The target is glutaredoxin: MALPKAKEIVSSNSVVVFSKTYCPFCVEVKKLFGSLDANYKVFELDTEPDGTEIQAALLQWTGQRTVPNVFIGGNHIGGCDDTTNLHNQGKLVPLLTSAGAVTKSTA

The starting nanobody, numbered sequentially along its chain, is: AVQLQASGGGFVQPGGSLRLSCAASGFDIEFHVMGWFRQAPGKEREFVSSILIVLDTINYADSVKGRFTISRDNSKNTVYLQMNSLRAEDTATYYCAKSNLKGPPGYYDYWGQGTQVTVSS

This is the structural model for those sequences.
């Protein structure tokens, strides 16, 4: 039941990073979200019993086999390069705000 | 306040074309999903098209694929629906809507007043 589970994870969280614990690009994406103080959920495919099935479902659903596989507000963003490019364009923070993943209470 | 103003409807012959506009205020369309819906008298409202603007992720209902094109102009905070090869069954009030990315996927939390499209000879 991997596809329904993947969709539930994505729909239940403002930001989801499907990840593997040893992946340097996954670490880079986590550092980026951490630096933005974003609420994000990590699903470590290499430590979950159904991780392989979840990754196959993500490929079927999004066309992306690789990790990190990032979703914001229920919408597929892509990998590390895609997420970093949005940030460099000044679009990541407004998107996170629209999805409720960052708060405005820092003032 | 959020406002969505749909315009561009009218009377058109079968096979004709119309371009609908949805001017938004009170939010930046780029970081939301914008959608077009339609409702004919006595029928339930149906999905026509949507776009997640920042990524240009576009969806169409099967009934309009190849005939309708959604697009946007961020500098005018406006989305468009180009409707070609119009048919009598396209007759409806067309609504522009905004999705709330904090809510469930496919949930639209603000709706415009609509614009009438009538396809008749």

All structures and outcomes here come from computation, and none has been measured in an experiment.

Problem: The starting design serves as the parent, the best design so far. Its CDR1 residue Phe31 lies against target Lys91, Pro94 and Leu95 and makes a backbone hydrogen bond to Ser98. In CDR2, Val54 touches target Lys91 and Leu95, and Leu55 touches target Ile77 and Leu86. What does Phe31Tyr/Val54Thr/Leu55Pro do?

Solution: The variant ranks far lower and has no reliable modelled pose. Adding hydroxyls to a largely nonpolar contact may be costly, as may constraining CDR2 with proline, but the effects cannot be separated.

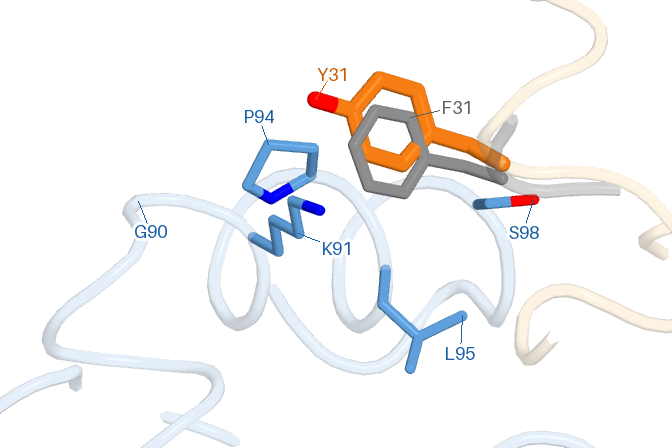
Phe31Tyr is overlaid on the parent's pose, with the old side chain gray, the new one orange and target Gly90, Lys91, Pro94, Leu95 and Ser98 blue. Here and below, any dashes link polar atoms that lie close in one sampled model; only those that persist from model to model count as bonds in the text.

Problem: Phe31Ser/Lys102Trp removes the binder's ring beside target Pro94 and Leu95 and replaces the CDR3 lysine that rests on target Ala99 and Gly100. How does it fare?

Solution: It is predicted to impair binding severely, and its placement is uncertain. Serine probably leaves the target helix poorly covered, though the bulky tryptophan could also contribute.

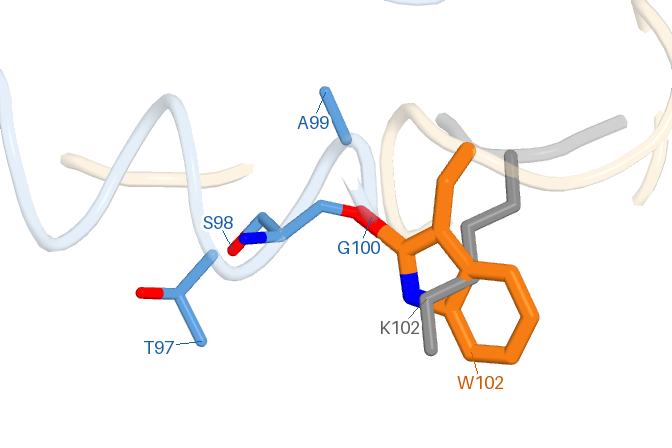
Lys102Trp is shown with target Thr97, Ser98, Ala99 and Gly100.

Problem: Binder Leu52, in CDR2, sits against target Asn75. Does exchanging it for its isomer, Leu52Ile, matter?

Solution: Yes, this mutation alone underperforms badly in silico, leaving no dependable contacts to inspect. Size and hydrophobicity hardly change, so shape is the likely cause: isoleucine branches closer to the backbone, where there may be little room.

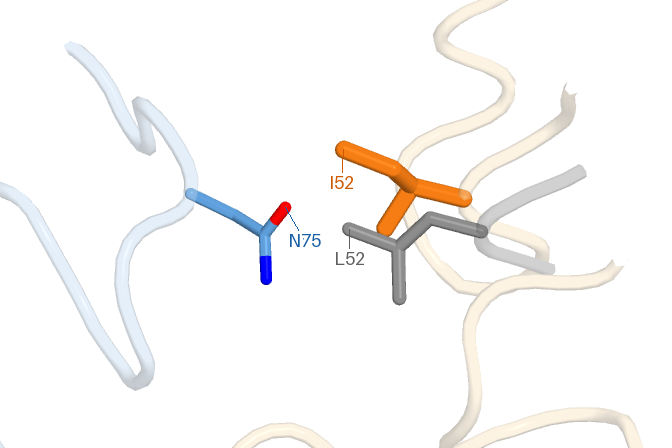
Leu52Ile appears beside target Asn75.

Problem: Phe31Met puts a flexible, nonpolar chain where the binder's ring meets target Lys91, Pro94 and Leu95. What is the effect?

Solution: The variant ranks lower, and its position on the target is unresolved. Hydrophobicity alone seems insufficient here; a flat, rigid ring may cover the helix in a way that methionine cannot.

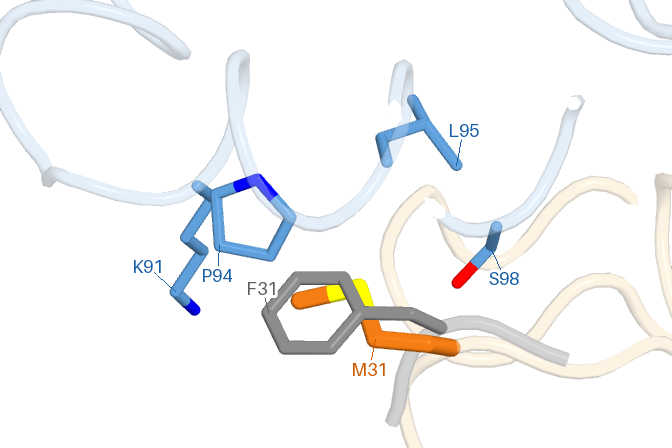
Phe31Met is drawn with target Lys91, Pro94, Leu95 and Ser98.

Problem: Binder Glu30, in CDR1, forms a salt bridge with target Lys91. Glu30Ser/Phe31Leu/Leu52Ile changes it along with the neighboring ring and the leucine on target Asn75. How does this compare with the parent?

Solution: The combination is expected to hurt greatly, and no trustworthy complex emerges. Leu52Ile is damaging enough alone to account for this, so the cost of losing the salt bridge or the ring cannot be read here.

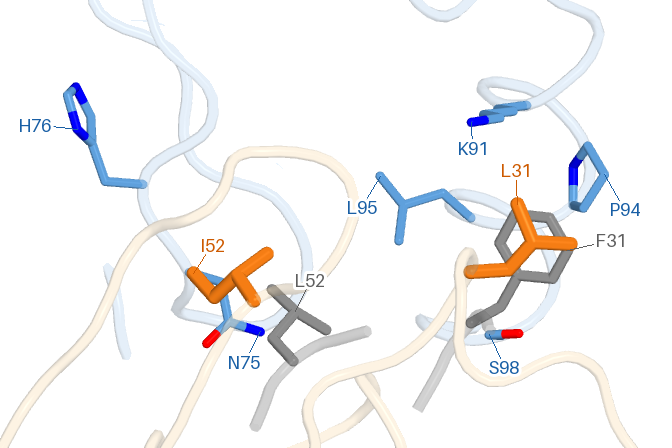
Phe31Leu and Leu52Ile are shown among target Asn75, His76, Lys91, Pro94 and Leu95.

Problem: In CDR3, binder Leu101 contacts target Ser98 and Ala99 at the end of a helix. What follows from Leu101Gln?

Solution: It ranks far below the parent, without a well-defined pose. Glutamine is similar in bulk but polar, which suggests that its amide would give up water here without finding good hydrogen-bond partners.

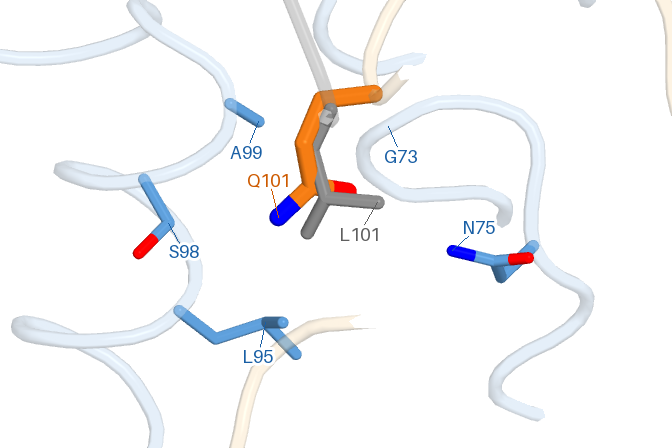
Leu101Gln is shown near target Gly73, Asn75, Leu95, Ser98 and Ala99.

Problem: Phe31Trp enlarges the binder's aromatic ring over target Lys91, Pro94 and Leu95. Where does this variant rank?

Solution: It ranks much lower and cannot be placed with confidence. Aromatic character is evidently not enough, and the indole may be too large for the space that phenylalanine occupies.

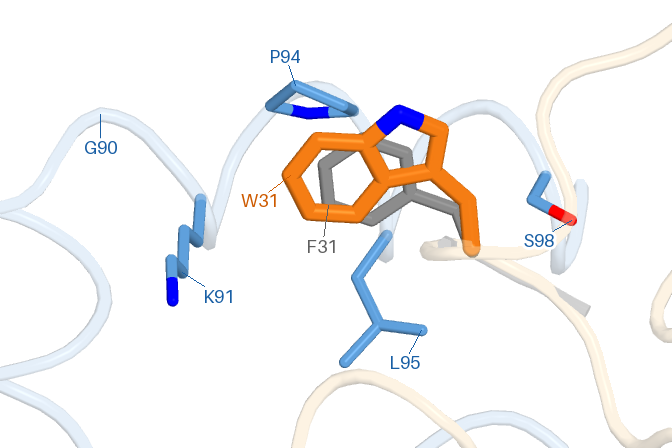
Phe31Trp appears with target Gly90, Lys91, Pro94, Leu95 and Ser98.

Problem: Phe31Tyr/Leu52Met/Leu101Pro alters each binder CDR, at residues touching target Pro94, Asn75 and Ala99, respectively. What is predicted?

Solution: The mutations are predicted to impair binding greatly, with no credible arrangement on the target. Proline removes a backbone NH and could distort CDR3, while tyrosine's hydroxyl may fit poorly, but no single mutation can be blamed.

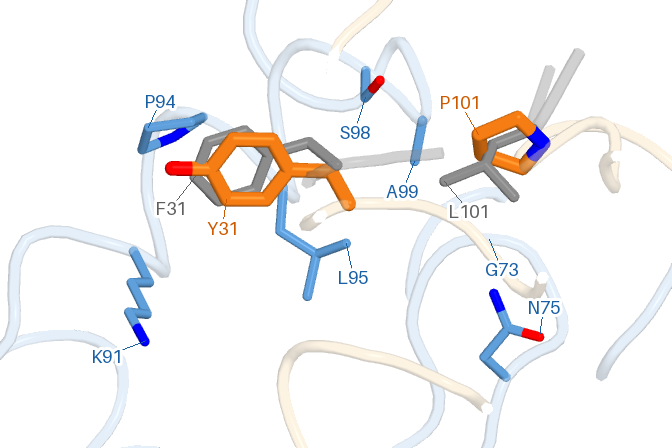
Phe31Tyr and Leu101Pro are drawn with target Asn75, Lys91, Pro94, Leu95, Ser98 and Ala99.

Problem: Leu101Asp puts a short, acidic side chain in place of the binder leucine on target Ser98 and Ala99. How does it perform?

Solution: It underperforms by a wide margin in silico, and its contacts remain uncertain. Taking a carboxylate out of water is costly, and together with the glutamine result this points to a preference for nonpolar side chains at 101.

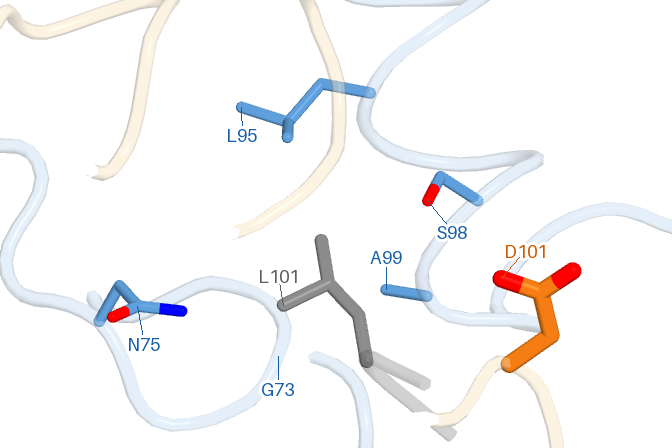
Leu101Asp is overlaid on the parent's pose near target Gly73, Asn75, Leu95, Ser98 and Ala99.

Problem: Binder Thr57, in CDR2, has no consistent contact with the target, while Leu101 touches target Ser98 and Ala99. What does Thr57Arg/Leu101Met do?

Solution: It ranks far higher and becomes the parent. Arg57 hydrogen-bonds to target His76, including its backbone, and Met101 keeps the leucine's contacts. Arginine's reach probably lets it engage a strand that threonine misses, while methionine preserves nonpolar packing. Neither mutation is tested alone, so the credit belongs to the pair.

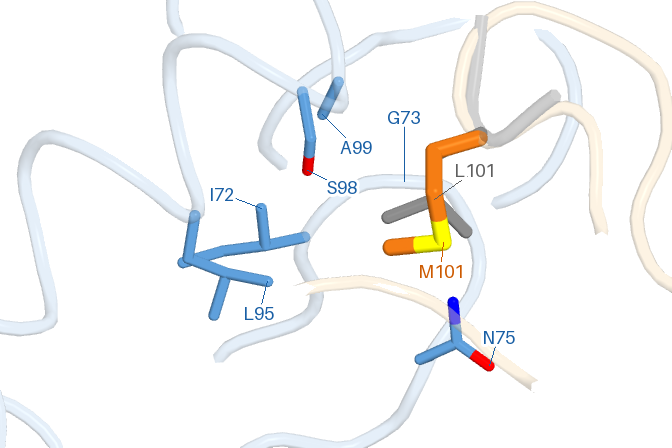
Leu101Met is shown with target Ile72, Gly73, Asn75, Leu95, Ser98 and Ala99.

Problem: Binder Lys102 lies along target Ala99 and Gly100. What comes of Lys102Arg, which keeps the positive charge?

Solution: The ranking is essentially unchanged, and the parent keeps lysine. Arg102 retains the packing and adds a hydrogen bond to the backbone of target Thr97. That bond may merely replace one with water, giving little net gain.

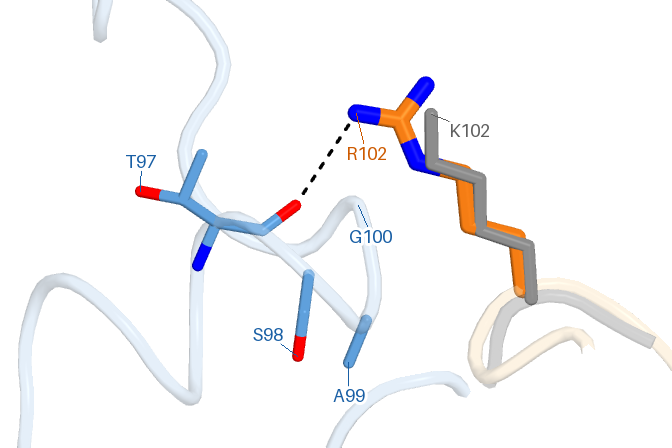
Lys102Arg appears beside target Thr97, Ser98, Ala99 and Gly100.

Problem: Glu30Asp/Phe31His/Arg57Lys swaps in related residues at the binder's salt bridge to target Lys91, its ring on target Pro94 and Leu95, and its hydrogen bonds to target His76. What is the outcome?

Solution: These mutations are expected to hurt substantially, and the pose is unreliable. Aspartate and lysine keep their predecessors' charges but have less reach, and histidine is more polar than phenylalanine. Any of these differences could matter.

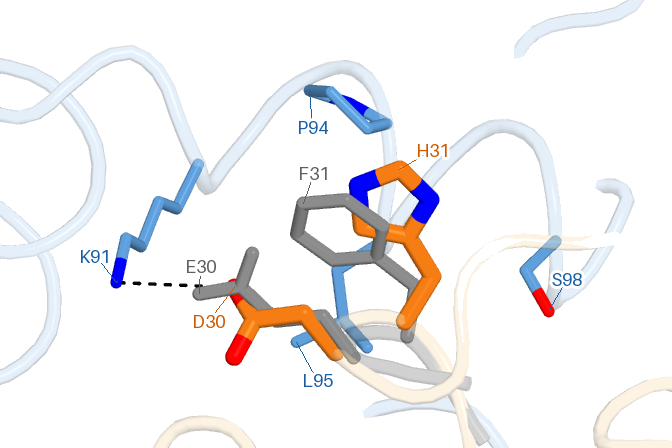
Phe31His and Glu30Asp are drawn with target Lys91, Pro94, Leu95 and Ser98.

Problem: Binder Glu30 and Phe31 both touch target Lys91, and binder Met101 touches target Ser98 and Ala99. How does the nonpolar set Glu30Met/Phe31Met/Met101Val compare?

Solution: It ranks far lower, with no settled binding geometry. Phe31Met is already unfavorable alone; removing the acid at 30 and shortening residue 101 may add to the loss.

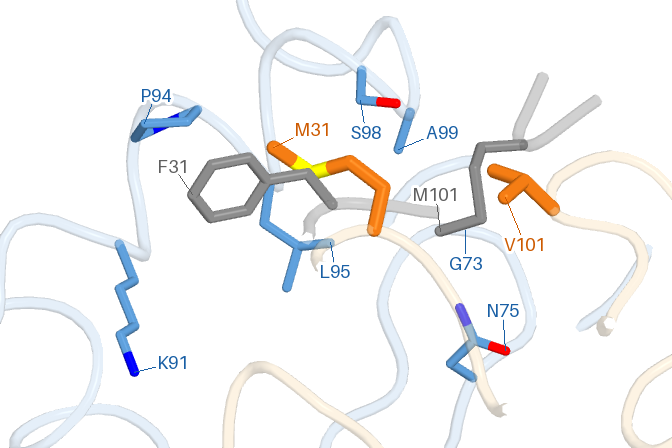
Met101Val and Phe31Met are shown among target Asn75, Lys91, Pro94, Leu95, Ser98 and Ala99.

Problem: Arg57Ile/Met101Leu/Tyr107Glu replaces the binder arginine bonded to target His76, restores leucine beside target Ser98 and Ala99, and changes a CDR3 tyrosine with no regular target contact. What happens?

Solution: The variant strongly underperforms in silico. Ile57 only grazes target Asn75, and binder Pro105 loses its contact with target Ser11. Leu101 touches target Ala99 and forms a main-chain hydrogen bond with Ser98, while Glu107 finds no stable partner. Losing the His76 bonds is a plausible cause, since isoleucine's side chain cannot donate any, but it is not isolated.

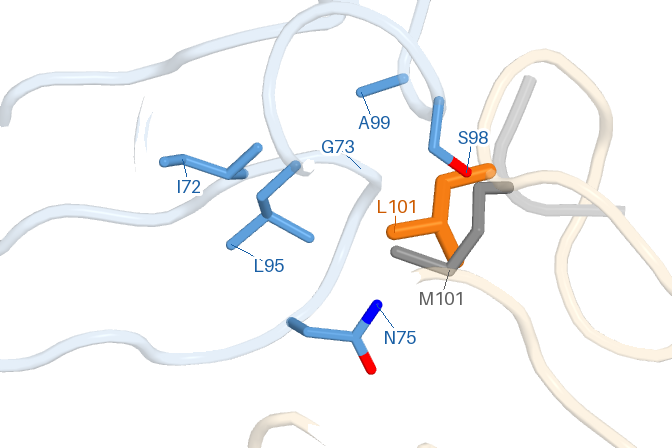
Met101Leu appears with target Ile72, Gly73, Asn75, Leu95, Ser98 and Ala99.

Problem: Binder Leu55 rests on target Ile77 and Leu86, and Pro105, in CDR3, meets target Ser11 and Gly74. What is expected of Leu55Val/Pro105Ser?

Solution: The pair is expected to hurt. Val55 reaches only target Leu86, and Ser105 only target Ser11. Reduced packing may explain the decline, perhaps along with a looser CDR3 once proline is gone.

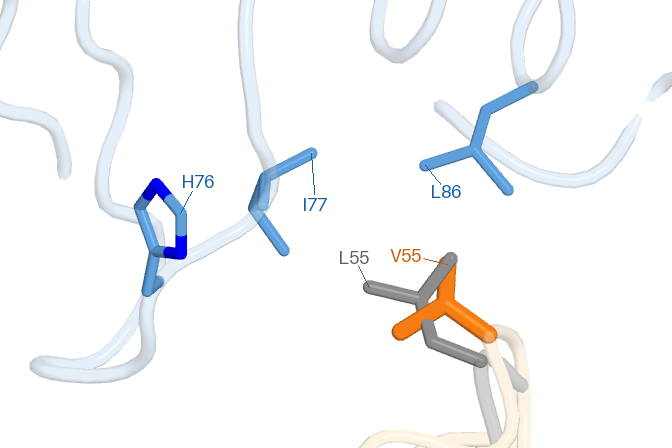
Leu55Val is shown beside target His76, Ile77 and Leu86.

Problem: Binder Tyr107 makes no lasting contact with the target. What does Tyr107Glu do on its own?

Solution: It is predicted to improve binding and is carried forward into the parent. Glu107 has no lasting target contact either, although binder Lys102 now also touches target Ser98. The contacts do not clearly explain the gain, which might reflect loop shape or overall charge. The result suggests that Arg57Ile/Met101Leu/Tyr107Glu suffers from its other mutations.

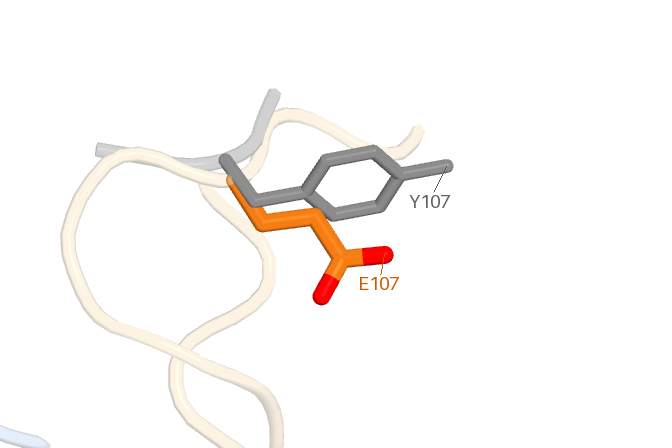
Tyr107Glu is shown with no target residue near enough to draw.

Problem: Binder Phe31 still covers target Lys91, Pro94 and Leu95, with a backbone hydrogen bond to Ser98. How does Phe31Ile fare in this parent?

Solution: It ranks much lower. Ile31 touches only target Pro94, the hydrogen bond disappears, and binder Leu52 loses contact with target Asn75. The ring thus appears both to cover the helix and to help seat CDR2.

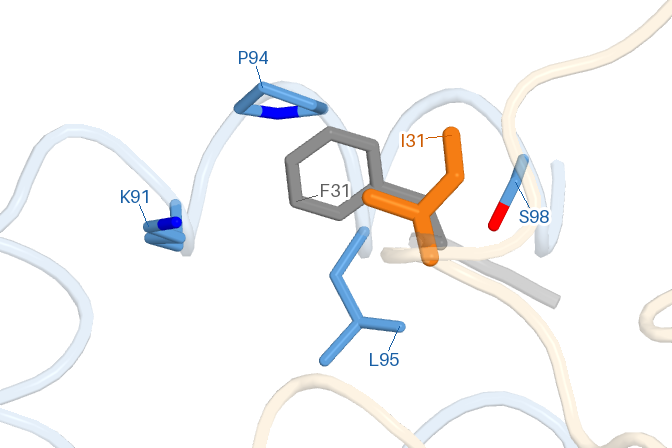
Phe31Ile is drawn with target Lys91, Pro94, Leu95 and Ser98.

Problem: In the binder's CDR3, Lys102 contacts target Ser98, Ala99 and Gly100, Pro105 contacts target Ser11 and Gly74, and Gly106 has no regular partner. What results from Lys102Arg/Pro105Tyr/Gly106Arg?

Solution: Predicted binding is greatly impaired. Arg102 bonds to the backbone of target Thr97 but leaves Ser98, Tyr105 keeps only target Ser11, and Arg106 hydrogen-bonds to target Asn75. Because Lys102Arg is about neutral in the previous parent, suspicion falls on the bulky pair at 105 and 106, which may reshape the loop at a cost the new bonds cannot repay.

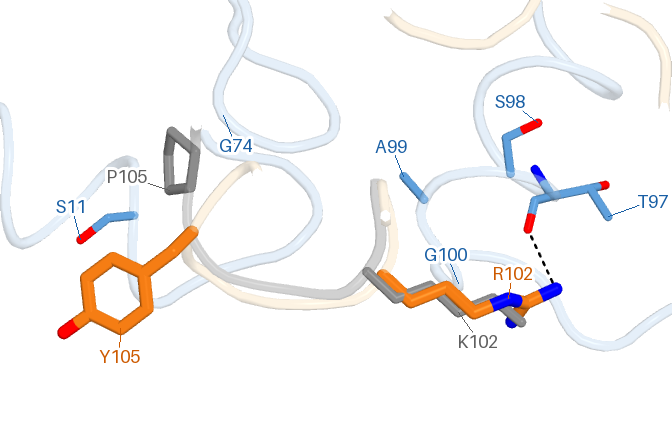
Lys102Arg and Pro105Tyr appear with target Ser11, Gly74, Thr97, Ser98, Ala99 and Gly100.

Problem: Binder Leu52 touches target Asn75, while binder Ser99 and Gly106, both in CDR3, lack consistent target contacts. How does Leu52Phe/Ser99Arg/Gly106Arg perform?

Solution: It outperforms the parent in silico and replaces it. Phe52 spreads across target Asn75, Ile77 and Leu95. Arg106 hydrogen-bonds to the backbone of target Val10, Ser11, Asn13 and Gly73 and lies against Gly73 and Gly74. Arg99 gains no stable contact, and binder Pro105 loses those with target Ser11 and Gly74.

Phenylalanine plausibly adds nonpolar coverage without isoleucine's branch near the backbone, and arginine suits the carbonyls exposed where a helix ends. Still, no mutation is isolated, and Gly106Arg also occurs in a much poorer variant, so any benefit may depend on its neighbors.

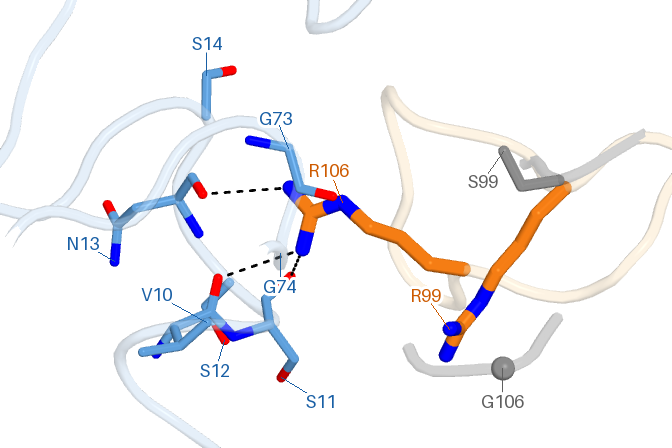
Gly106Arg and Ser99Arg are shown with the previous binder overlaid on the new pose, along with target Val10, Ser11, Asn13, Gly73 and Gly74.

The best design overall carries Leu52Phe/Thr57Arg/Ser99Arg/Leu101Met/Gly106Arg/Tyr107Glu. It ranks far higher than the start and has a confidently predicted interface.

Its sequence is: AVQLQASGGGFVQPGGSLRLSCAASGFDIEFHVMGWFRQAPGKEREFVSSIFIVLDRINYADSVKGRFTISRDNSKNTVYLQMNSLRAEDTATYYCAKRNMKGPPREYDYWGQGTQVTVSS

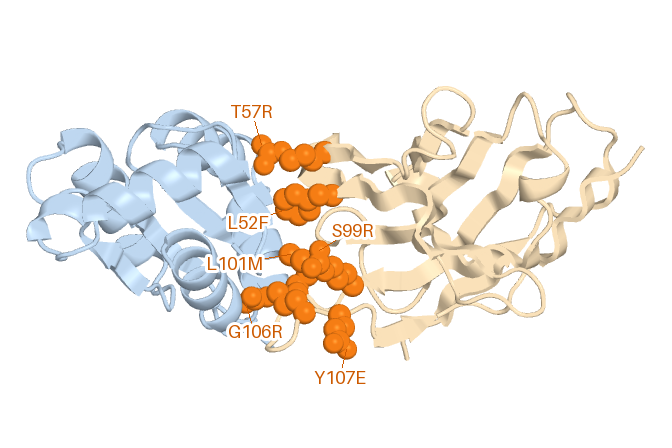
The whole final complex shows the target in pale blue and the binder in pale orange, with side chains that differ from the start as orange spheres.

Against this glutaredoxin, the predictions favor a closely fitted nonpolar center. The clearest requirement is binder Phe31 on target Lys91, Pro94 and Leu95, since every variant that replaces it ranks lower. Position 101 appears to need a nonpolar chain such as methionine or leucine beside target Ser98. Binder Phe52 and Leu55 extend the packing over target Asn75, Ile77, Leu86 and Leu95. Binder Glu30 and Val54 meet target Lys91, though their individual importance is untested.

Around that center, the favored designs use long, basic side chains: Arg57 at target His76, Arg106 at the target backbone around Ser11 and Gly73, and lysine or arginine at 102. Support for Arg57 and Arg106 comes from combined mutations, whereas Glu107 is predicted to help alone, without a stable contact. The predictions argue against replacing Phe31, putting isoleucine at 52, placing glutamine or aspartate at 101, or trimming Leu55 and Pro105 together, and they show no automatic reward for an extra hydrogen bond.